# Minibinder mutations against a Polaromonas protein tyrosine phosphatase

The target was a protein tyrosine phosphatase from Polaromonas sp. YR568, possibly a single domain of it.

Target sequence: MARPSIHVLFVSCANRARSILAEACLNQLGKGRFHAFSCGMPGHTGGPIPEPVLEVLETASVATAGLHSKSWNEFTRMGTPRMDFVISLDEATARQHPSWPGQPDTALWGSPAILLPGIDSSELKTMSLQTLYSLRRRLELLVALPMHGSDRAALRSDIRDMAHMA

Starting binder: SAADKLEALIRRLYREGRLPDEVYRTLIRFVKEAKNPDFPETSPKARRAAYRIILKVAFRSQGLDESEIEKFFEEIFLDDDDDDDDDD

Folding the sequences together gives this model.
């Protein structure tokens, strides 16, 4: 009997760059074994995904359809998909996140903010590419872990240890 | 070299039929990148963390004994662990 896919939620403050890159990348790498989602902090979400972020994904042949910034409130309501893992990409979201339904395992993969004040398109594209590469290295190992039949506490430990690869 | 020893382990496991093709391709790519002189280096701790995760992926893919993994990890980093740990 086929097992359900592993659900992973990435969180960054604005949900316009870092967590978007992670979501798109894992959905491609996971090949149906993983379903990735992303969200951000209420009051900071809803803005457009910058074109340089989308360009980096498109150049890497990563699908961009349906990517958008949204509040983590969309993942706390009854009826939303339950997450197996929630990975925060900055300390602020790791400290302030809500209680997630289903009590997923959590990790902090600290990643420098890239939507900096005054950043131009060329700089943002460069930083987005560097961020995508850094996240992809960890995501490639994540999808290589045997998720079914493994000790869940050991998987949580391994996923948390991946933070130290940066 | 830690990267050479890790590559030898991964290739041996694959040759013995103990790694799926996709896992092997992923792990061998990581090791070859670690040997690339143009690859940006992070800290020694970040490098050790990456190699430890690579070993754990190999272990969980084929059920290698944890004690064997730890022995190999220690051997790989024998020369790289001579830095004093920060005594903060």

All structures and binding effects described here were computed, and none was observed in an experiment.

## Helix 3 and the loop before it

The first variant was A50->H, in the binder's helix 3, where the alanine rested against target M165. Relative to the starting design, the mutation greatly weakened the predicted association. The histidine hydrogen-bonded to target R137 in place of the M165 contact, and binder E33 paired with R137 too, but binder I54 came off target L141. My inference is that the ring was too bulky and polar for this spot.

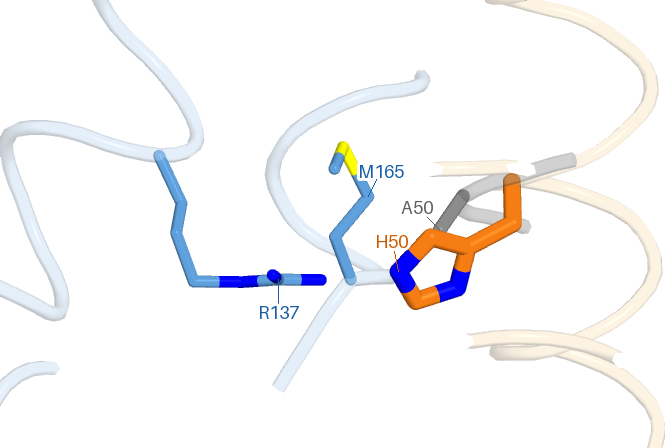
A50->H beside target R137 and M165, with the old side chain in gray, the new one in orange and target residues in blue. Only one of the repeated predictions is pictured each time, with dashes for its possible hydrogen bonds; the description keeps to bonds found in a majority of the models.

Next came D38->E, at a binder loop residue with no stable contact to the target. The way I see it, this was a loss for predicted binding. The glutamate found no lasting partner either. Binder E33 gained a salt bridge to target R137 while binder T26 left target E140, but the mutated residue's own contacts did not explain the result.

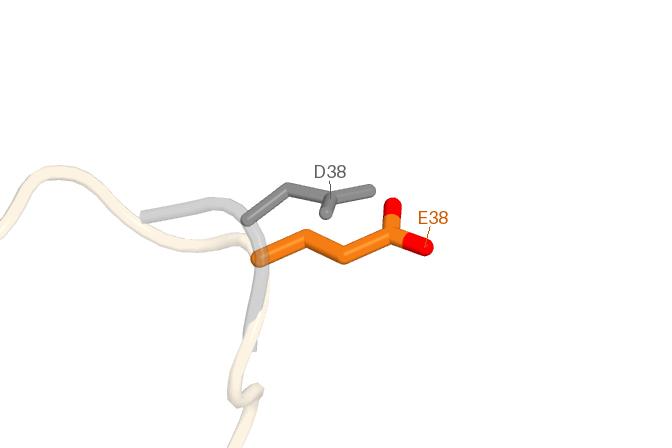
D38->E, with no target residue near enough to be drawn.

R60->K changed a helix 3 arginine that lay against target P146 and formed a salt bridge with target D158. The call for this one was that predicted binding stayed flat. Lysine kept both interactions, which suggests that either long, positive side chain could do the job. The starting design remained the current lead.

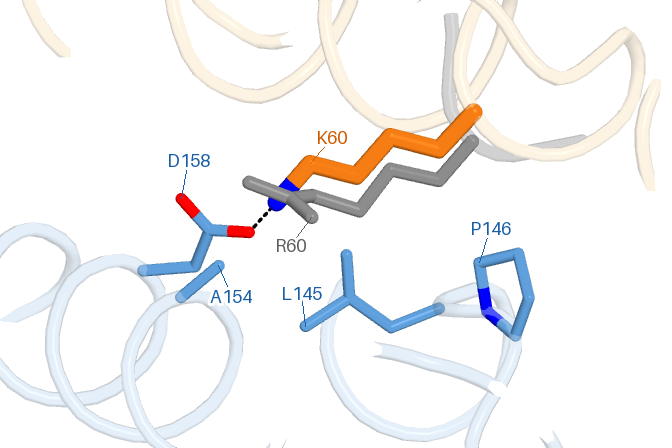
R60->K with target L145, P146, A154 and D158.

## Around target L141 and R137

I53->T replaced a helix 3 isoleucine nestled against target L141, D158 and M162. Compared with the current lead, it sharply weakened the computed association. No reliable bound arrangement emerged, so there were no new contacts to read. Threonine is branched like isoleucine but smaller and polar, and it probably filled this largely greasy site poorly.

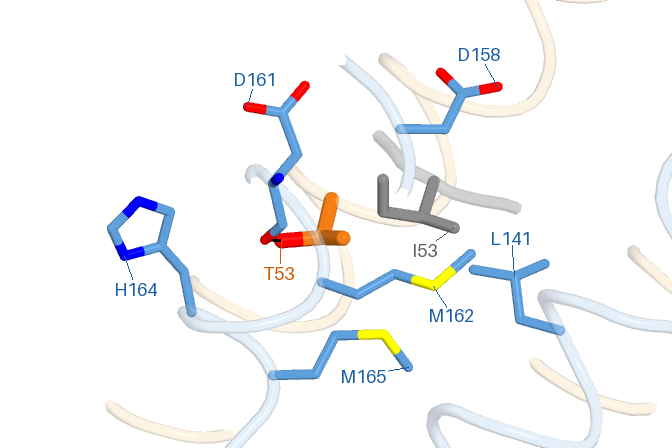
I53->T among target L141, D158, D161, M162, H164 and M165.

In helix 2, F30->Y added a hydroxyl to a ring that touched target R137, E140 and L141. I read the prediction as a loss for binding. The tyrosine kept R137 and L141 but traded E140 for target M165. It made no hydrogen bond to the target, so the rigid ring may have held its new polar group where it could do nothing useful.

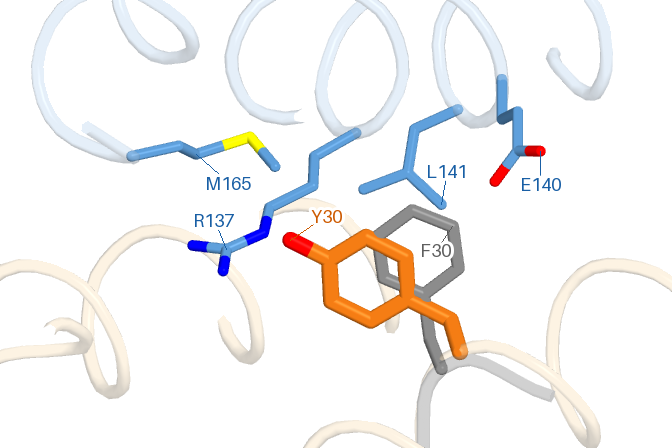
F30->Y with target R137, E140, L141 and M165.

F39->W enlarged a binder loop residue that leaned on target Y133 and R137. Here the call was that modelled binding went down. The tryptophan held no consistent contact with the target, and binder I53 lost touch with target D158. The larger ring probably could not settle where the phenylalanine had sat.

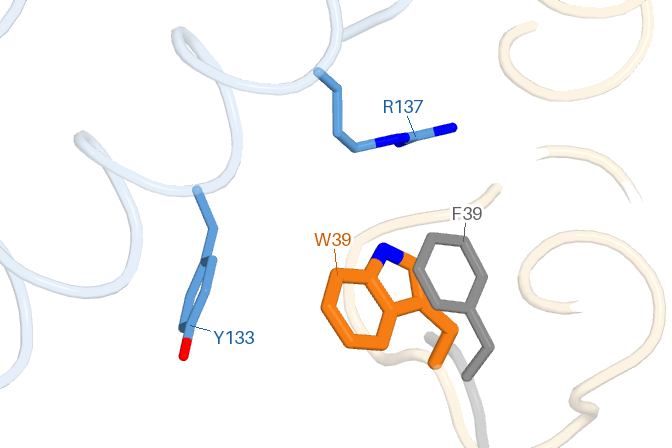
F39->W near target Y133 and R137.

## Along helix 3

S61->N altered a binder serine that only grazed target P146. Relative to the current lead, it strengthened the predicted association. The asparagine sat against P146 and hydrogen-bonded to the backbone of target A144, so its longer reach likely helped anchor this end of the helix.

Other contacts shifted as well. Binder R60 picked up target L145, and binder E33 formed a salt bridge with target R136 while coming close to the like-charged target E140. Binder F30, F39 and I53 let go of target E140, R137 and D158, respectively. This variant became the current lead.

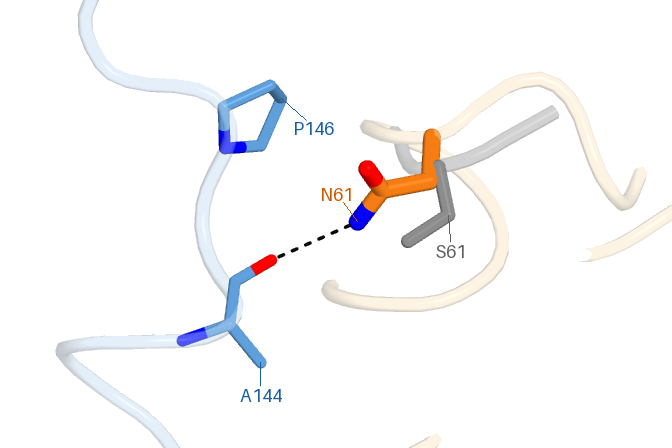
S61->N with target A144 and P146.

Toward the other end of the helix, A46->V put a branched side chain where alanine had met target M165. As I see it, this was a large loss for predicted binding. The valine left M165 and merely brushed target H164. Binder E33 and F39 lost target R136 and Y133, although binder V23 reached target A144 and binder K56 paired with target D158. The extra bulk may have shifted the helix, and valine also favors helices less than alanine does.

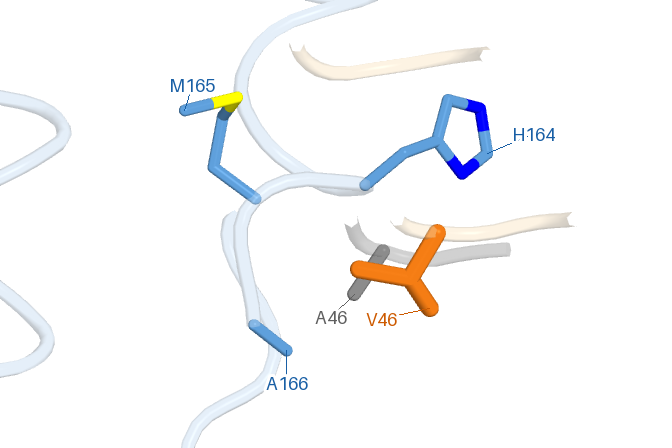
A46->V near target H164, M165 and A166.

I53->W returned to the binder isoleucine that, in the current lead, contacted target L141, D161, M162 and M165. The call was that computed binding fell steeply. The prediction gave no trustworthy placement of the binder. Taken with the threonine result, this suggests a site that needed a hydrophobic side chain of about isoleucine's size and shape.

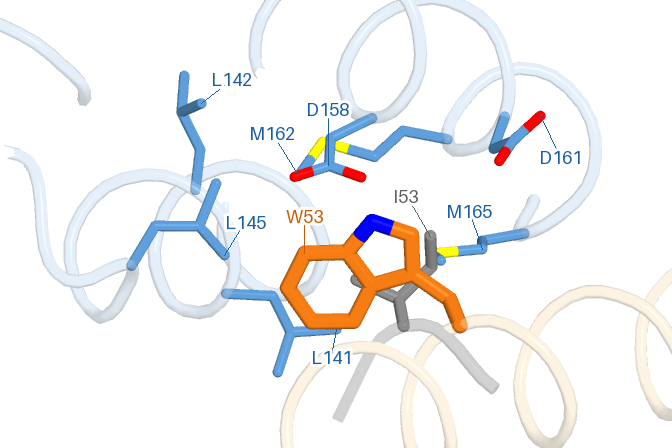
I53->W among target L141, L142, L145, D158, D161, M162 and M165.

R60->N shortened and neutralized the binder arginine, which now lay along target L145 and P146 and still paired with target D158. Against the current lead, the modelled association was much weaker. Again the binding mode was too uncertain to interpret. Since lysine had been tolerated, length and positive charge probably mattered here, though asparagine removed both and could not separate them.

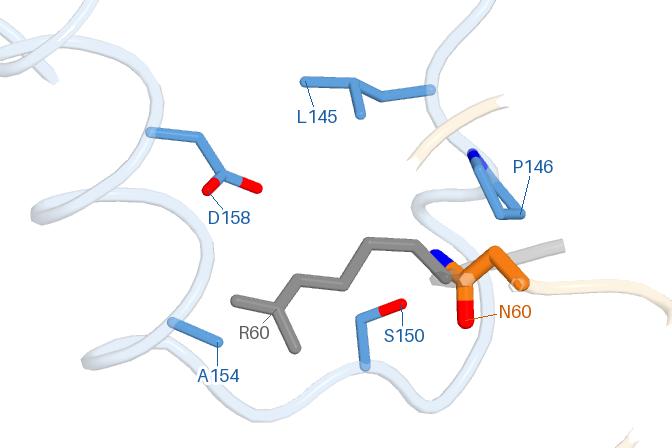
R60->N with target L145, P146, S150, A154 and D158.

## The polar side chains of target R136, E140 and H164

E33->Y replaced a helix 2 glutamate that had a salt bridge to target R136 but sat near the negative target E140. To my eye, the prediction was a heavy loss for binding. The tyrosine only skimmed target R137. Binder F39 and P40 came away from target Y133, and binder I54 from target L141, while binder F30 regained target E140 and binder I53 and K56 touched target D158. Any relief from charge repulsion was apparently outweighed, perhaps by the lost salt bridge, the disturbed packing or both.

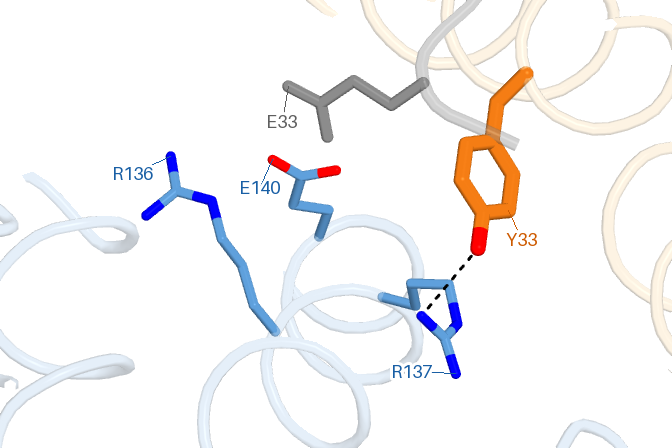
E33->Y with target R136, R137 and E140.

K45->F swapped out a helix 3 lysine that had only marginal contact with target H164. My call was that predicted binding went down. The phenylalanine did settle onto H164, binder F30 reached target E140, and binder K56 paired with target D158. However, binder E33 lost target R136 and binder I54 lost target L141. The new contact at the edge may have come at the expense of the fit elsewhere.

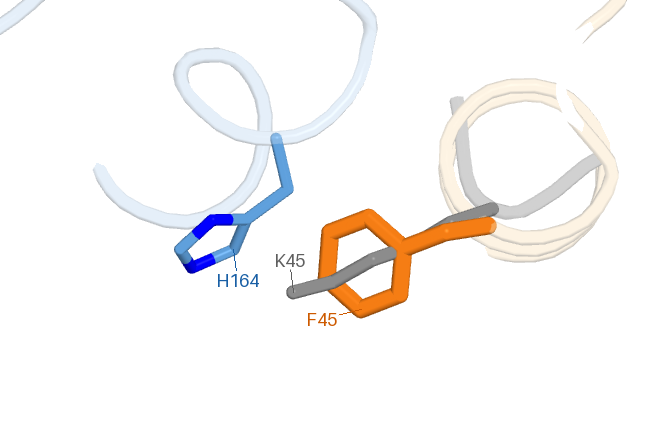
K45->F beside target H164.

F30->Q changed the helix 2 ring that, in the current lead, rested on target R137, L141 and M165. Relative to that lead, the mutation strengthened the computed association. Glutamine stayed against R137 and L141 and hydrogen-bonded to both target E140 and the R137 backbone. Unlike tyrosine, it was presumably flexible enough to bring its polar end to those partners.

Binder F39 gained target Q130 and binder V57 gained target L141. Binder P40 and A49 left target Y133 and M165, respectively, and the salt bridge from binder E33 to target R136 disappeared, so that pair was evidently not indispensable. This variant became the current lead, carrying S61->N with it.

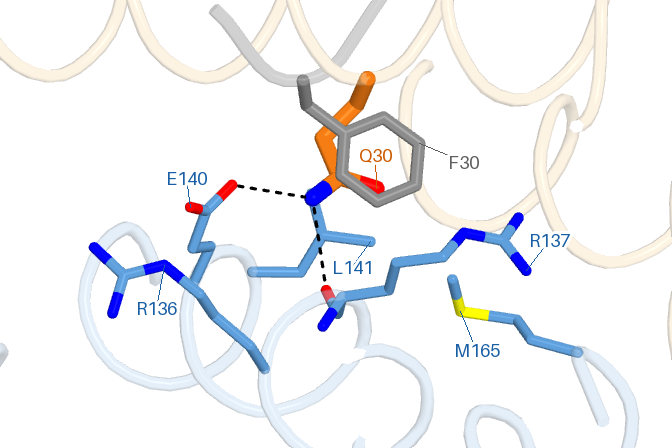
F30->Q with target R136, R137, E140, L141 and M165.

## Helix 2 and the loop facing target Y133

L27->M changed a helix 2 leucine at the very fringe of target L141. The way I read it, this was a loss for modelled binding. Methionine made no persistent target contact, and binder R60 slipped off target L145. The leucine might have been supporting the binder's own fold, but the contacts alone gave no clear explanation.

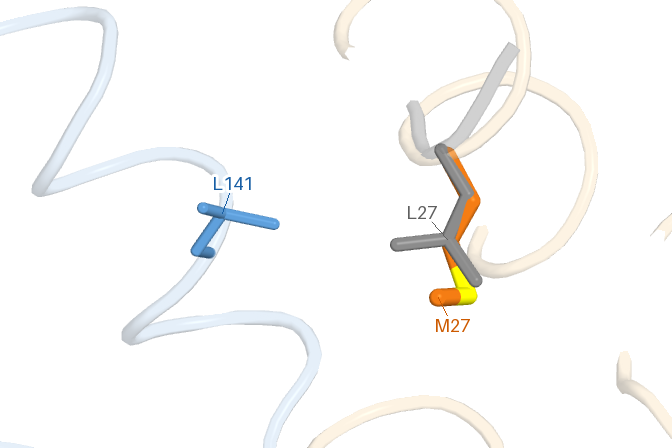
L27->M near target L141.

F39->V shrank the binder loop residue that now lay against target Q130 and Y133. The call here was that predicted binding was flat. Valine kept only a faint touch on Y133, so the ring's contacts seemed to contribute little in this lead. The earlier tryptophan result may therefore have reflected excess bulk more than a need for phenylalanine.

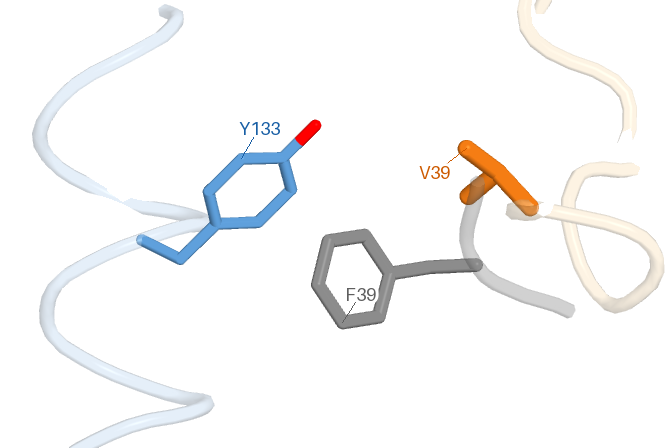
F39->V near target Y133, with the old binder superimposed on the new pose.

D38->E was then tried on the current lead, where the binder aspartate still had no regular partner on the target. Relative to that lead, it did not appreciably alter the predicted association. This time the residue rested against target Y133 and made a backbone hydrogen bond with it, without evident benefit. The same mutation had hurt the starting design, so its effect appeared to depend on the background. It was not kept.

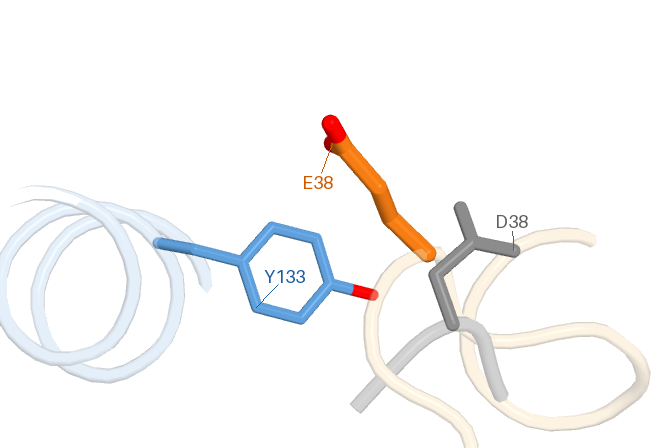
D38->E beside target Y133.

## The resulting interface

The best design overall carried S61->N and F30->Q. It was predicted to bind far better than the starting design, and its interface was modelled with confidence.

Final binder: SAADKLEALIRRLYREGRLPDEVYRTLIRQVKEAKNPDFPETSPKARRAAYRIILKVAFRNQGLDESEIEKFFEEIFLDDDDDDDDDD

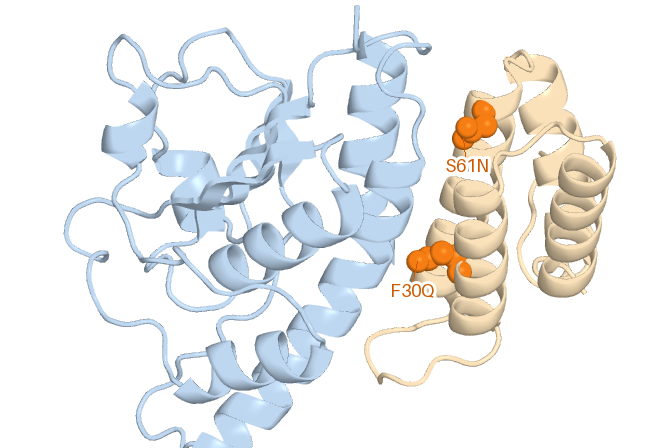
The whole final complex, with the target in pale blue, the binder in pale orange and the side chains that differ from the start as orange spheres.

The predictions favored a closely fitted helix 3 over the target's hydrophobic patch at L141, L145, M162 and M165. That meant a medium-sized hydrophobe at binder position 53, with isoleucine far ahead of threonine or tryptophan, and small alanines at 46 and 50 against M165. Binder I54 and V57 completed the packing, though neither was varied.

Around that patch, the predictions favored polar groups that could reach a partner. Binder position 60 needed a long, positive side chain, arginine or lysine, for target D158. Asparagine at 61 suited the backbone of target A144, and glutamine at 30 suited target E140 and the R137 backbone. Binder R29 and K56, also unvaried, supplied salt bridges to target E140 and to D158 and D161, respectively.

What the predictions argued against most consistently was added bulk: larger residues at binder positions 46, 50 and 53, tyrosine at 30 or 33, tryptophan at 39 and phenylalanine at 45. They also favored keeping leucine at 27, while the loop tolerated a smaller residue at 39 and gained nothing from glutamate at 38. A new contact was not enough on its own, and both favored mutations added a modest amide side chain that hydrogen-bonded to the target's backbone.